# Fitting a minibinder to an AhpD-like protein

A lone phenylalanine stands out among the many glutamates and lysines of this mostly helical site on an AhpD-like protein from Nectriaceae. The binder is a 64-residue miniprotein.

Target sequence: MSQDQEHSEAFKKGLAVRGEVLGEKYVTKALEKCQDEYWRPAQELITEYAWGTVWTRPGLDRKQRSLLNLAFLTALKSWTELGLHTKGALRNGLTQIEIREAILQSIIYCGAPAGMEAMRVTEKAIEEYKAEASEETSRTETS

Starting binder: SKEERKLKLKRYYIEGEALIFLEKVSPEKKKEALKKLPDFLKELKKAKSFKEMKDTYKRYKKSV

The predicted pose of the binder on its target:
């Protein structure tokens, strides 16, 4: 009863936005962590606050927000998240050229070592995204 | 149980999609979407799998 009141509309919208940007398969794994007592507070906070409250604001579209995050994650050297958000950027309609340009900009403001590693991370994520798209097409054609 | 909570969270995900849809529908369709929303939510709660939830949501959107 009271559990439904603890999950705001922002949280529910956050789940949906997270899935639309990062992929349904990714958000399904995050939902499993929402059941884990250790992970739940962090996952619920990120879902509601980041995805449901900030990502839903007018003023910047999802492509622009993805572009900003690529730069932030490069600066923080958060490589796992950079790979994830590179795929999210492609899903949001950024081209690989636009992603490259964001990382080139980051070389100047984050430093060449971080920027070159970001080039490698984003290249790998782009290749994985394309492979995932080809695999999905093949499964659809064979079924 | 753990499985019931998983299903509840998946239902919340679909409800979130519906909230976004309601914000984006044209003004001409919004009245119909709101009129059908309670029945959609009832049917969504009856669904026993994520696939059923997604199918229920597709029917709701198509009906609007």
């Amino acid at each position: 009863m009271s559990q439904d009141q603890e999950h705001s509309e922002a949280f529910k919208k956050g789940l949906a936005v997270r899935g639309e940007v990062l992929g349904e398969k990714y958000v399904t794994k995050a939902l499993e962590k929402c059941q884990d007592e250790y992970w739940r507070p962090a996952q619920e906070l990120i879902t509601e606050y980041a995805w449901g409250t900030v990502w839903t604001r007018p003023g910047l579209d999802r492509k622009q927000r993805s572009l900003l995050n690529l730069a932030f994650l490069t600066a923080l050297k958060s490589w796992t998240e950079l790979g994830l958000h590179t795929k999210g950027a492609l899903r949001n309609g950024l081209t690989q050229i636009e992603i490259r340009e964001a990382i080139l900009q980051s070389i100047i403001y984050c430093g060449a070592p971080a920027g070159m590693e970001a080039m490698r991370v984003t290249e790998k994520a782009i290749e994985e995204y394309k492979a995932e798209a080809s695999e999905e097409t093949s499964r659809t054609e064979t079924s | 149980s753990k499985e019931e909570r998983k299903l509840k969270l998946k239902r919340y995900y679909i409800e979130g999609e519906a909230l976004i849809f309601l914000e984006k529908v044209s003004p001409e369709k919004k009245k119909e979407a709101l009129k059908k929303l309670p029945d959609f939510l009832k049917e969504l709660k009856k669904a026993k799998s994520f696939k059923e939830m997604k199918d229920t949501y597709k029917r709701y959107k198509k009906s609007v």

Every structure and binding outcome here is computed, not measured. Each round applies one or two swaps to the current lead, meaning the best design so far.

## Round 1: K2L+K54A

Binder K2, in helix 1, grazes target Q35, while K54, in helix 3, forms a salt bridge with target E24. The predicted verdict: strongly detrimental. No reliable pose emerges. Losing the bridge is a plausible cause, but this round cannot separate the swaps.

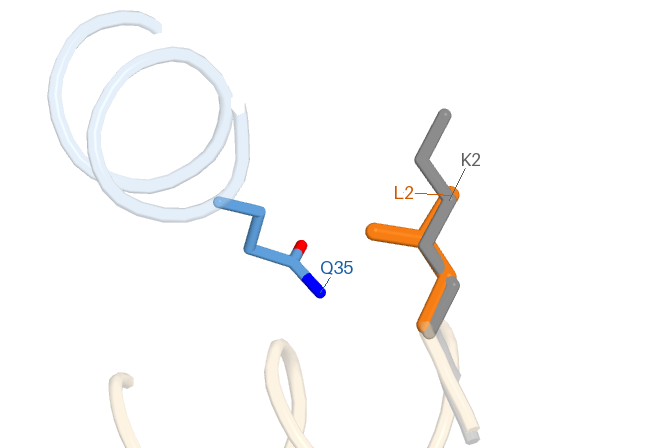
K2L laid onto the earlier pose near target Q35, with the old side chain gray, the new one orange and target residues blue. In every panel, a dashed line is a polar contact in that particular model; the text goes by what most predictions agree on, which may be fewer bonds.

## Round 2: K54S

This time only the lysine paired with target E24 changes. Taken on its own, K54S appears to disfavor predicted binding heavily. The model cannot place the binder with confidence. Serine is short and neutral, so the charge pair probably anchors helix 3.

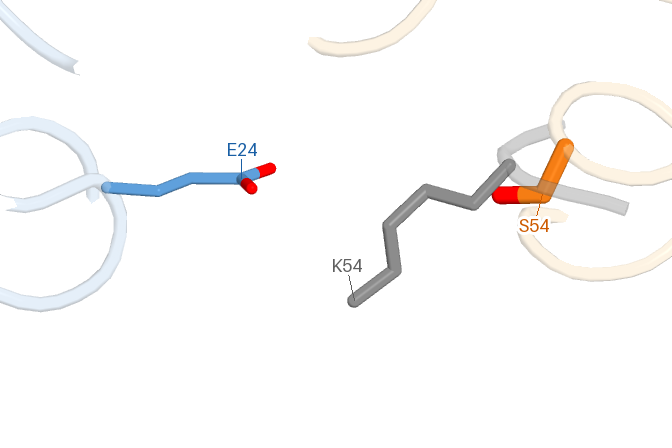
K54S beside target E24.

## Round 3: E17D+E23M

In helix 1, binder E17 lies against target A16 and the like-charged E20, and binder E23 pairs with target K13. Relative to the current lead, these swaps greatly weaken the modelled association. There is no dependable pose. Aspartate keeps the negative charge and methionine cannot form a salt bridge, so either could contribute.

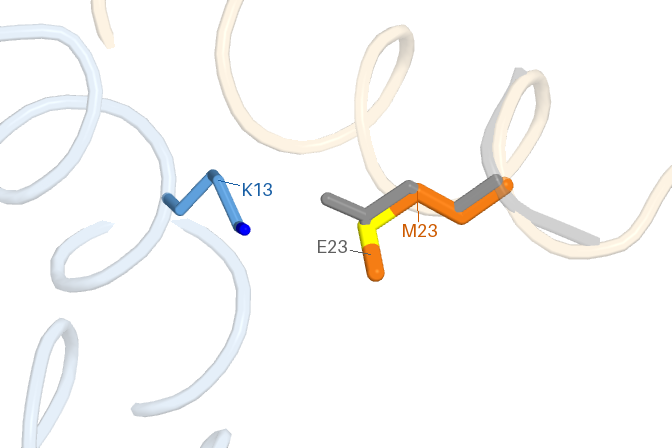
E23M laid onto the earlier pose, with target K13.

## Round 4: Y12E

Binder Y12, in helix 1, hydrogen-bonds to target D4 and rests against H7, F11 and K12. After Y12E, the binder is expected to gain affinity, and this becomes the current lead.

E12 hydrogen-bonds to both the backbone and side chain of target H7 and still touches K12. Binder K8 also gains hydrogen bonds to the backbone of target D4 and Q5. A better polar fit to this loop seems to outweigh binder E15 now sitting near target E6.

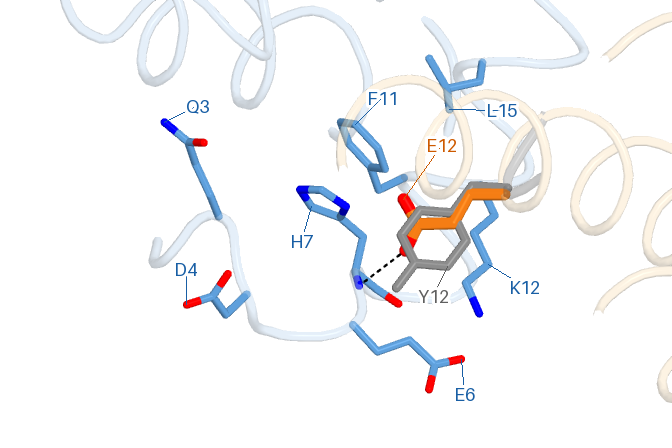
Y12E among target D4, H7, F11 and K12.

## Round 5: K6L+K8A

In helix 1, binder K6 touches target Q35, and K8 holds the backbone of target D4 and Q5. Computed binding strength seems higher than for the current lead, so both swaps carry forward. L6 meets target L31, while A8 has no lasting contact. The hydrophobic pairing may help, though neither swap is tested alone.

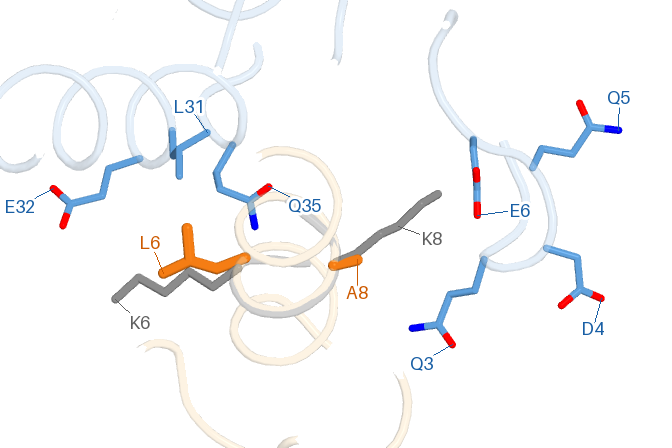
K6L+K8A with target D4, Q5, L31 and Q35.

## Round 6: L9E+E12K

Binder L9, in helix 1, leans on the target's phenylalanine, F11, and binder E12 bonds to target H7. The model's verdict: strongly detrimental. It finds no convincing arrangement. A charge against the aromatic ring, disrupted loop hydrogen bonds, or both could be responsible.

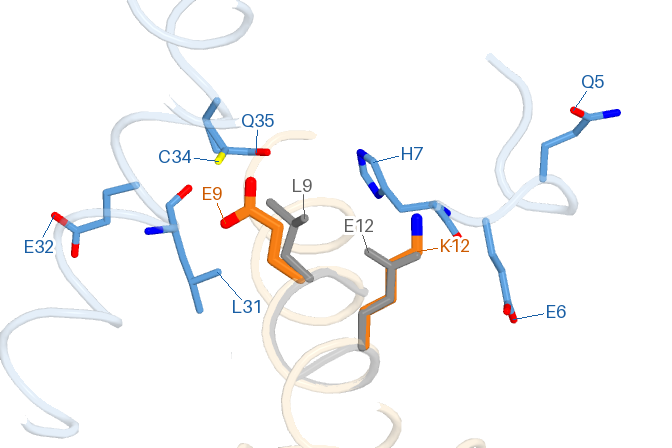
L9E+E12K laid onto the earlier pose, with target E6, H7, L31 and Q35.

## Round 7: E12Q

Binder E12 holds target H7 but sits near the acidic E6. By itself, E12Q appears binding-neutral in the prediction, so E12 stays. Glutamine keeps both hydrogen bonds to H7, suggesting that reach and hydrogen bonding matter more here than charge.

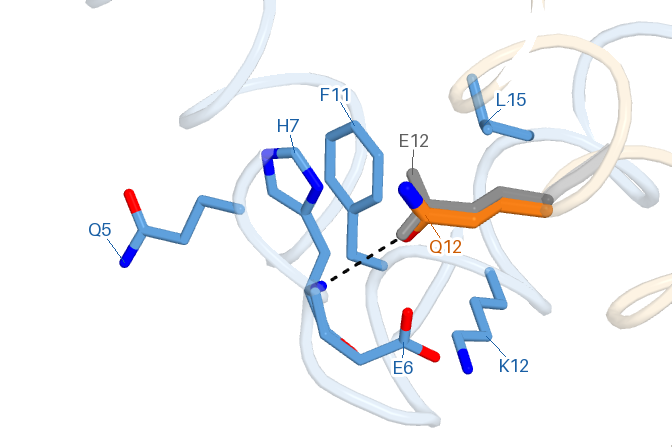
E12Q near target E6, H7 and K12.

## Round 8: G16W

Binder G16, in helix 1, only brushes target K12, K13 and A16. Compared with the current lead, G16W sharply weakens the predicted association. No trustworthy pose remains. Glycine probably lets the helices approach closely, leaving no room for an indole ring.

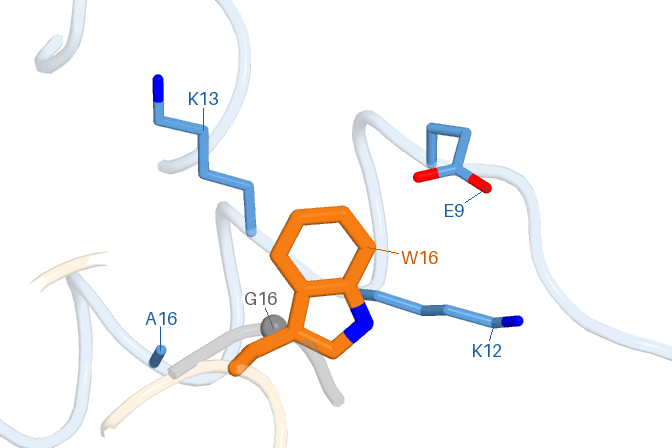
G16W with target E9, K12, K13 and A16.

## Round 9: I20M

Binder I20, in helix 1, rests on target K13. After I20M, expected affinity is on par with the current lead, which stays. Methionine also reaches target A16 and V17, but the wider contact brings no evident benefit.

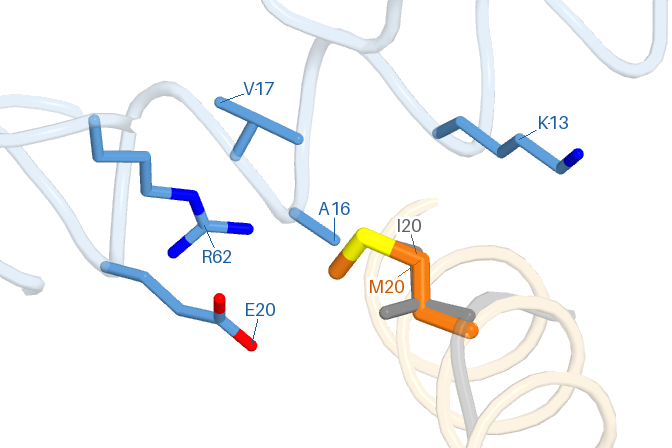
I20M near target K13, A16 and V17.

## Round 10: L9K

Binder L9, which contacts target F11, now changes alone. Predicted binding strength is far lower than for the current lead. The binder has no reliable placement. Burying a charge against F11 is probably costly, which would also fit the glutamate in round 6.

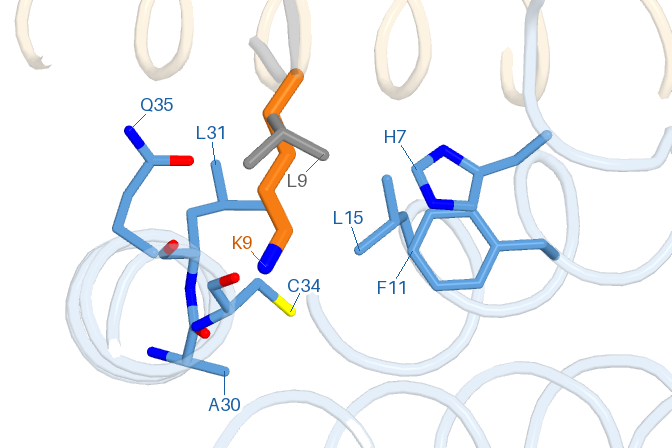
L9K laid onto the earlier pose, with target F11, L15 and L31.

## Round 11: K54E

Binder K54 lies against target E24 and pairs with its charge. The computed verdict: detrimental. E54 puts two acids side by side. Alanine, serine and glutamate all remove the bridge, the likely common problem, although the contacts don't explain why charge reversal costs less than serine.

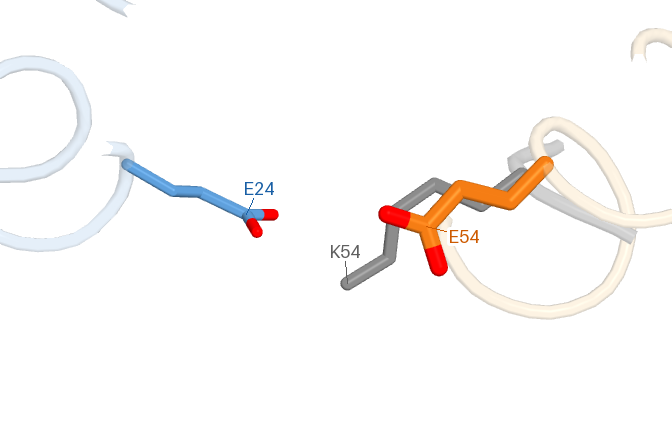
K54E beside target E24.

## Round 12: L6M

Binder L6 sits against target L31. Taken alone, L6M appears neutral for modelled binding and is not kept. Methionine retains L31 and adds target E32 and Q35, including a backbone hydrogen bond to Q35. Either hydrophobic side chain seems adequate.

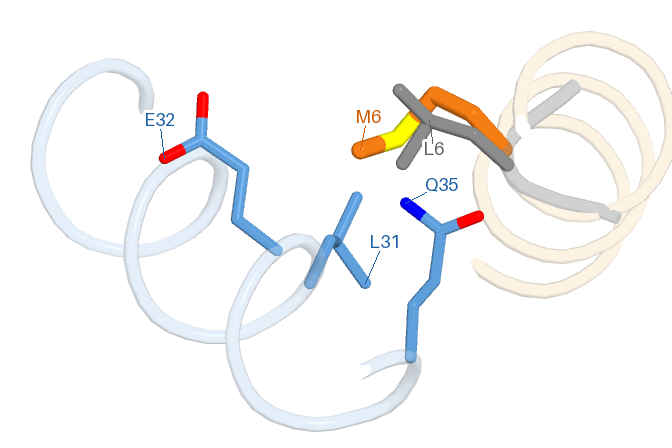
L6M with target L31, E32 and Q35.

## Round 13: E17F

Binder E17 touches target A16 and E20, close to the latter's negative charge. Relative to the current lead, E17F strengthens the predicted association and is carried forward. Phenylalanine covers the same two residues. It likely relieves repulsion while offering a nonpolar face to the alanine methyl and the glutamate's carbon chain.

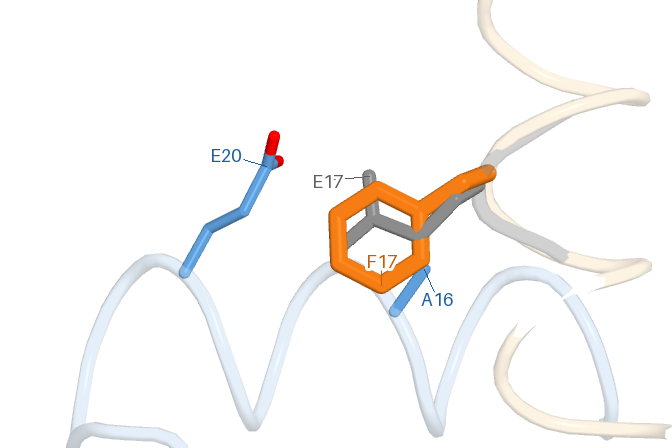
E17F with target A16 and E20.

## Round 14: L6K+L19A

Binder L6 contacts target L31, and L19, further along helix 1, spans target E9, K12 and K13. After these swaps, the binder is expected to lose affinity against the current lead. K6 shifts to target Q35, and A19 touches only K13. Both swaps give up nonpolar packing, so either may account for the loss.

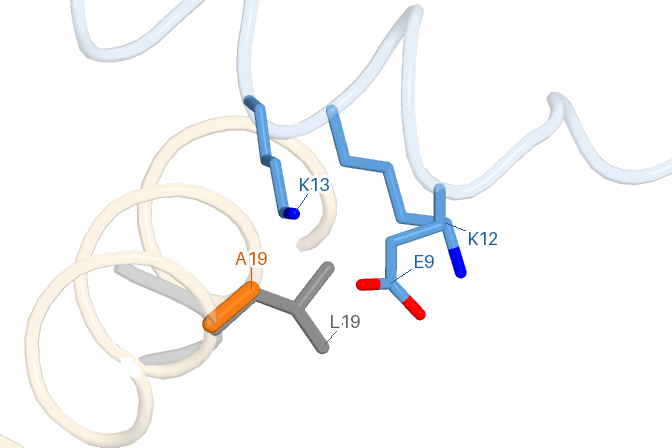
L19A with target E9, K12 and K13.

## Round 15: R5L+I20F

Binder R5, in helix 1, sits near the like-charged target R40, and I20 touches target K13. Modelled binding strength seems level with the current lead, so neither swap is kept. L5 meets target Q35, F20 spreads over target K13, A16 and V17, and binder K24 no longer sits near target R62. The contacts don't explain why this yields no gain.

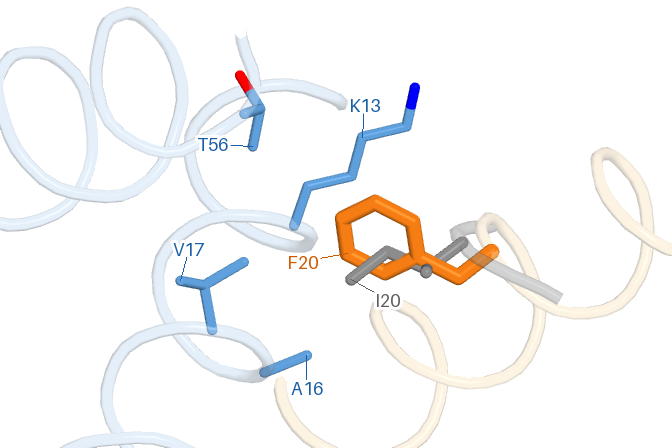
I20F near target K13, A16 and V17.

## Round 16: E12T+F17M

Binder E12 hydrogen-bonds to target H7, and F17 covers target A16 and E20. The predicted verdict: strongly detrimental. T12 loses H7 and lies against target F11, K12 and L15, while M17 keeps only A16. Threonine may be too short to reach the loop, and methionine may cover less than the ring, but their shares are unknown.

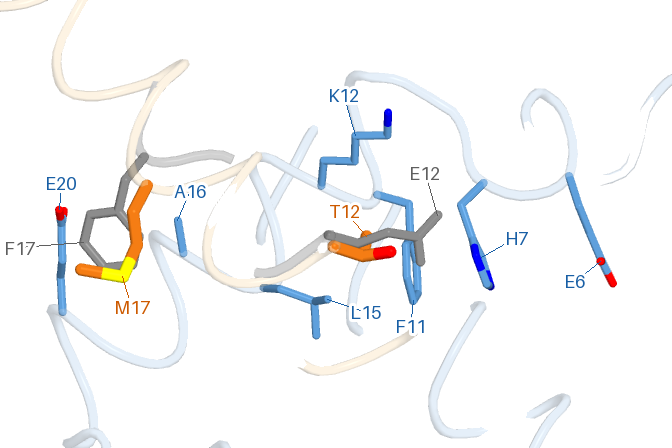
E12T+F17M with target H7, F11, K12, L15, A16 and E20.

## The resulting design

The best design comes from round 13 and carries K6L+K8A+Y12E+E17F. Its predicted binding is far better than the start's, with a confidently modelled interface.

Final binder: SKEERLLALKREYIEGFALIFLEKVSPEKKKEALKKLPDFLKELKKAKSFKEMKDTYKRYKKSV

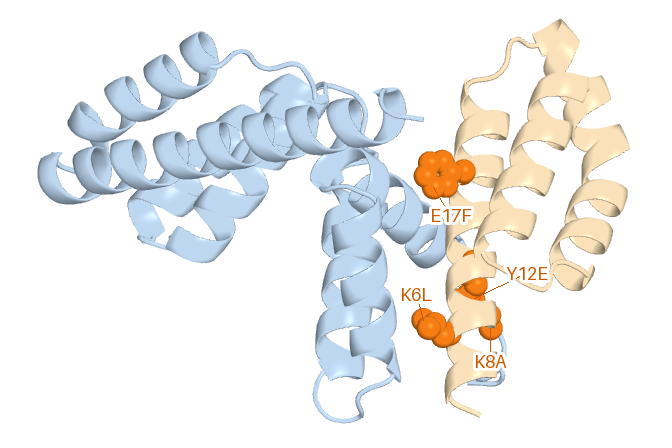
The whole final complex, target pale blue and binder pale orange, with side chains that differ from the start as orange spheres.

## What this target wants

The predictions favor a binder whose helix 1 presents a nonpolar face: L9 against target F11 and L31, leucine or methionine at 6 against L31, and phenylalanine at 17 over A16 and E20. Position 16 seems to need little bulk, and position 12 does best with glutamate or glutamine hydrogen-bonding to target H7. On helix 3, they favor lysine at 54 opposite target E24.

Binder L19 and the salt bridge from E23 to target K13 look worth keeping, though both change only in paired swaps. Binder Y13 and F50 also make contact but are untested. Position 20 tolerates several hydrophobic side chains.

For predicted affinity, avoid a charge at binder position 9, a large ring at 16, an acid at 17 and loss of the positive charge at 54.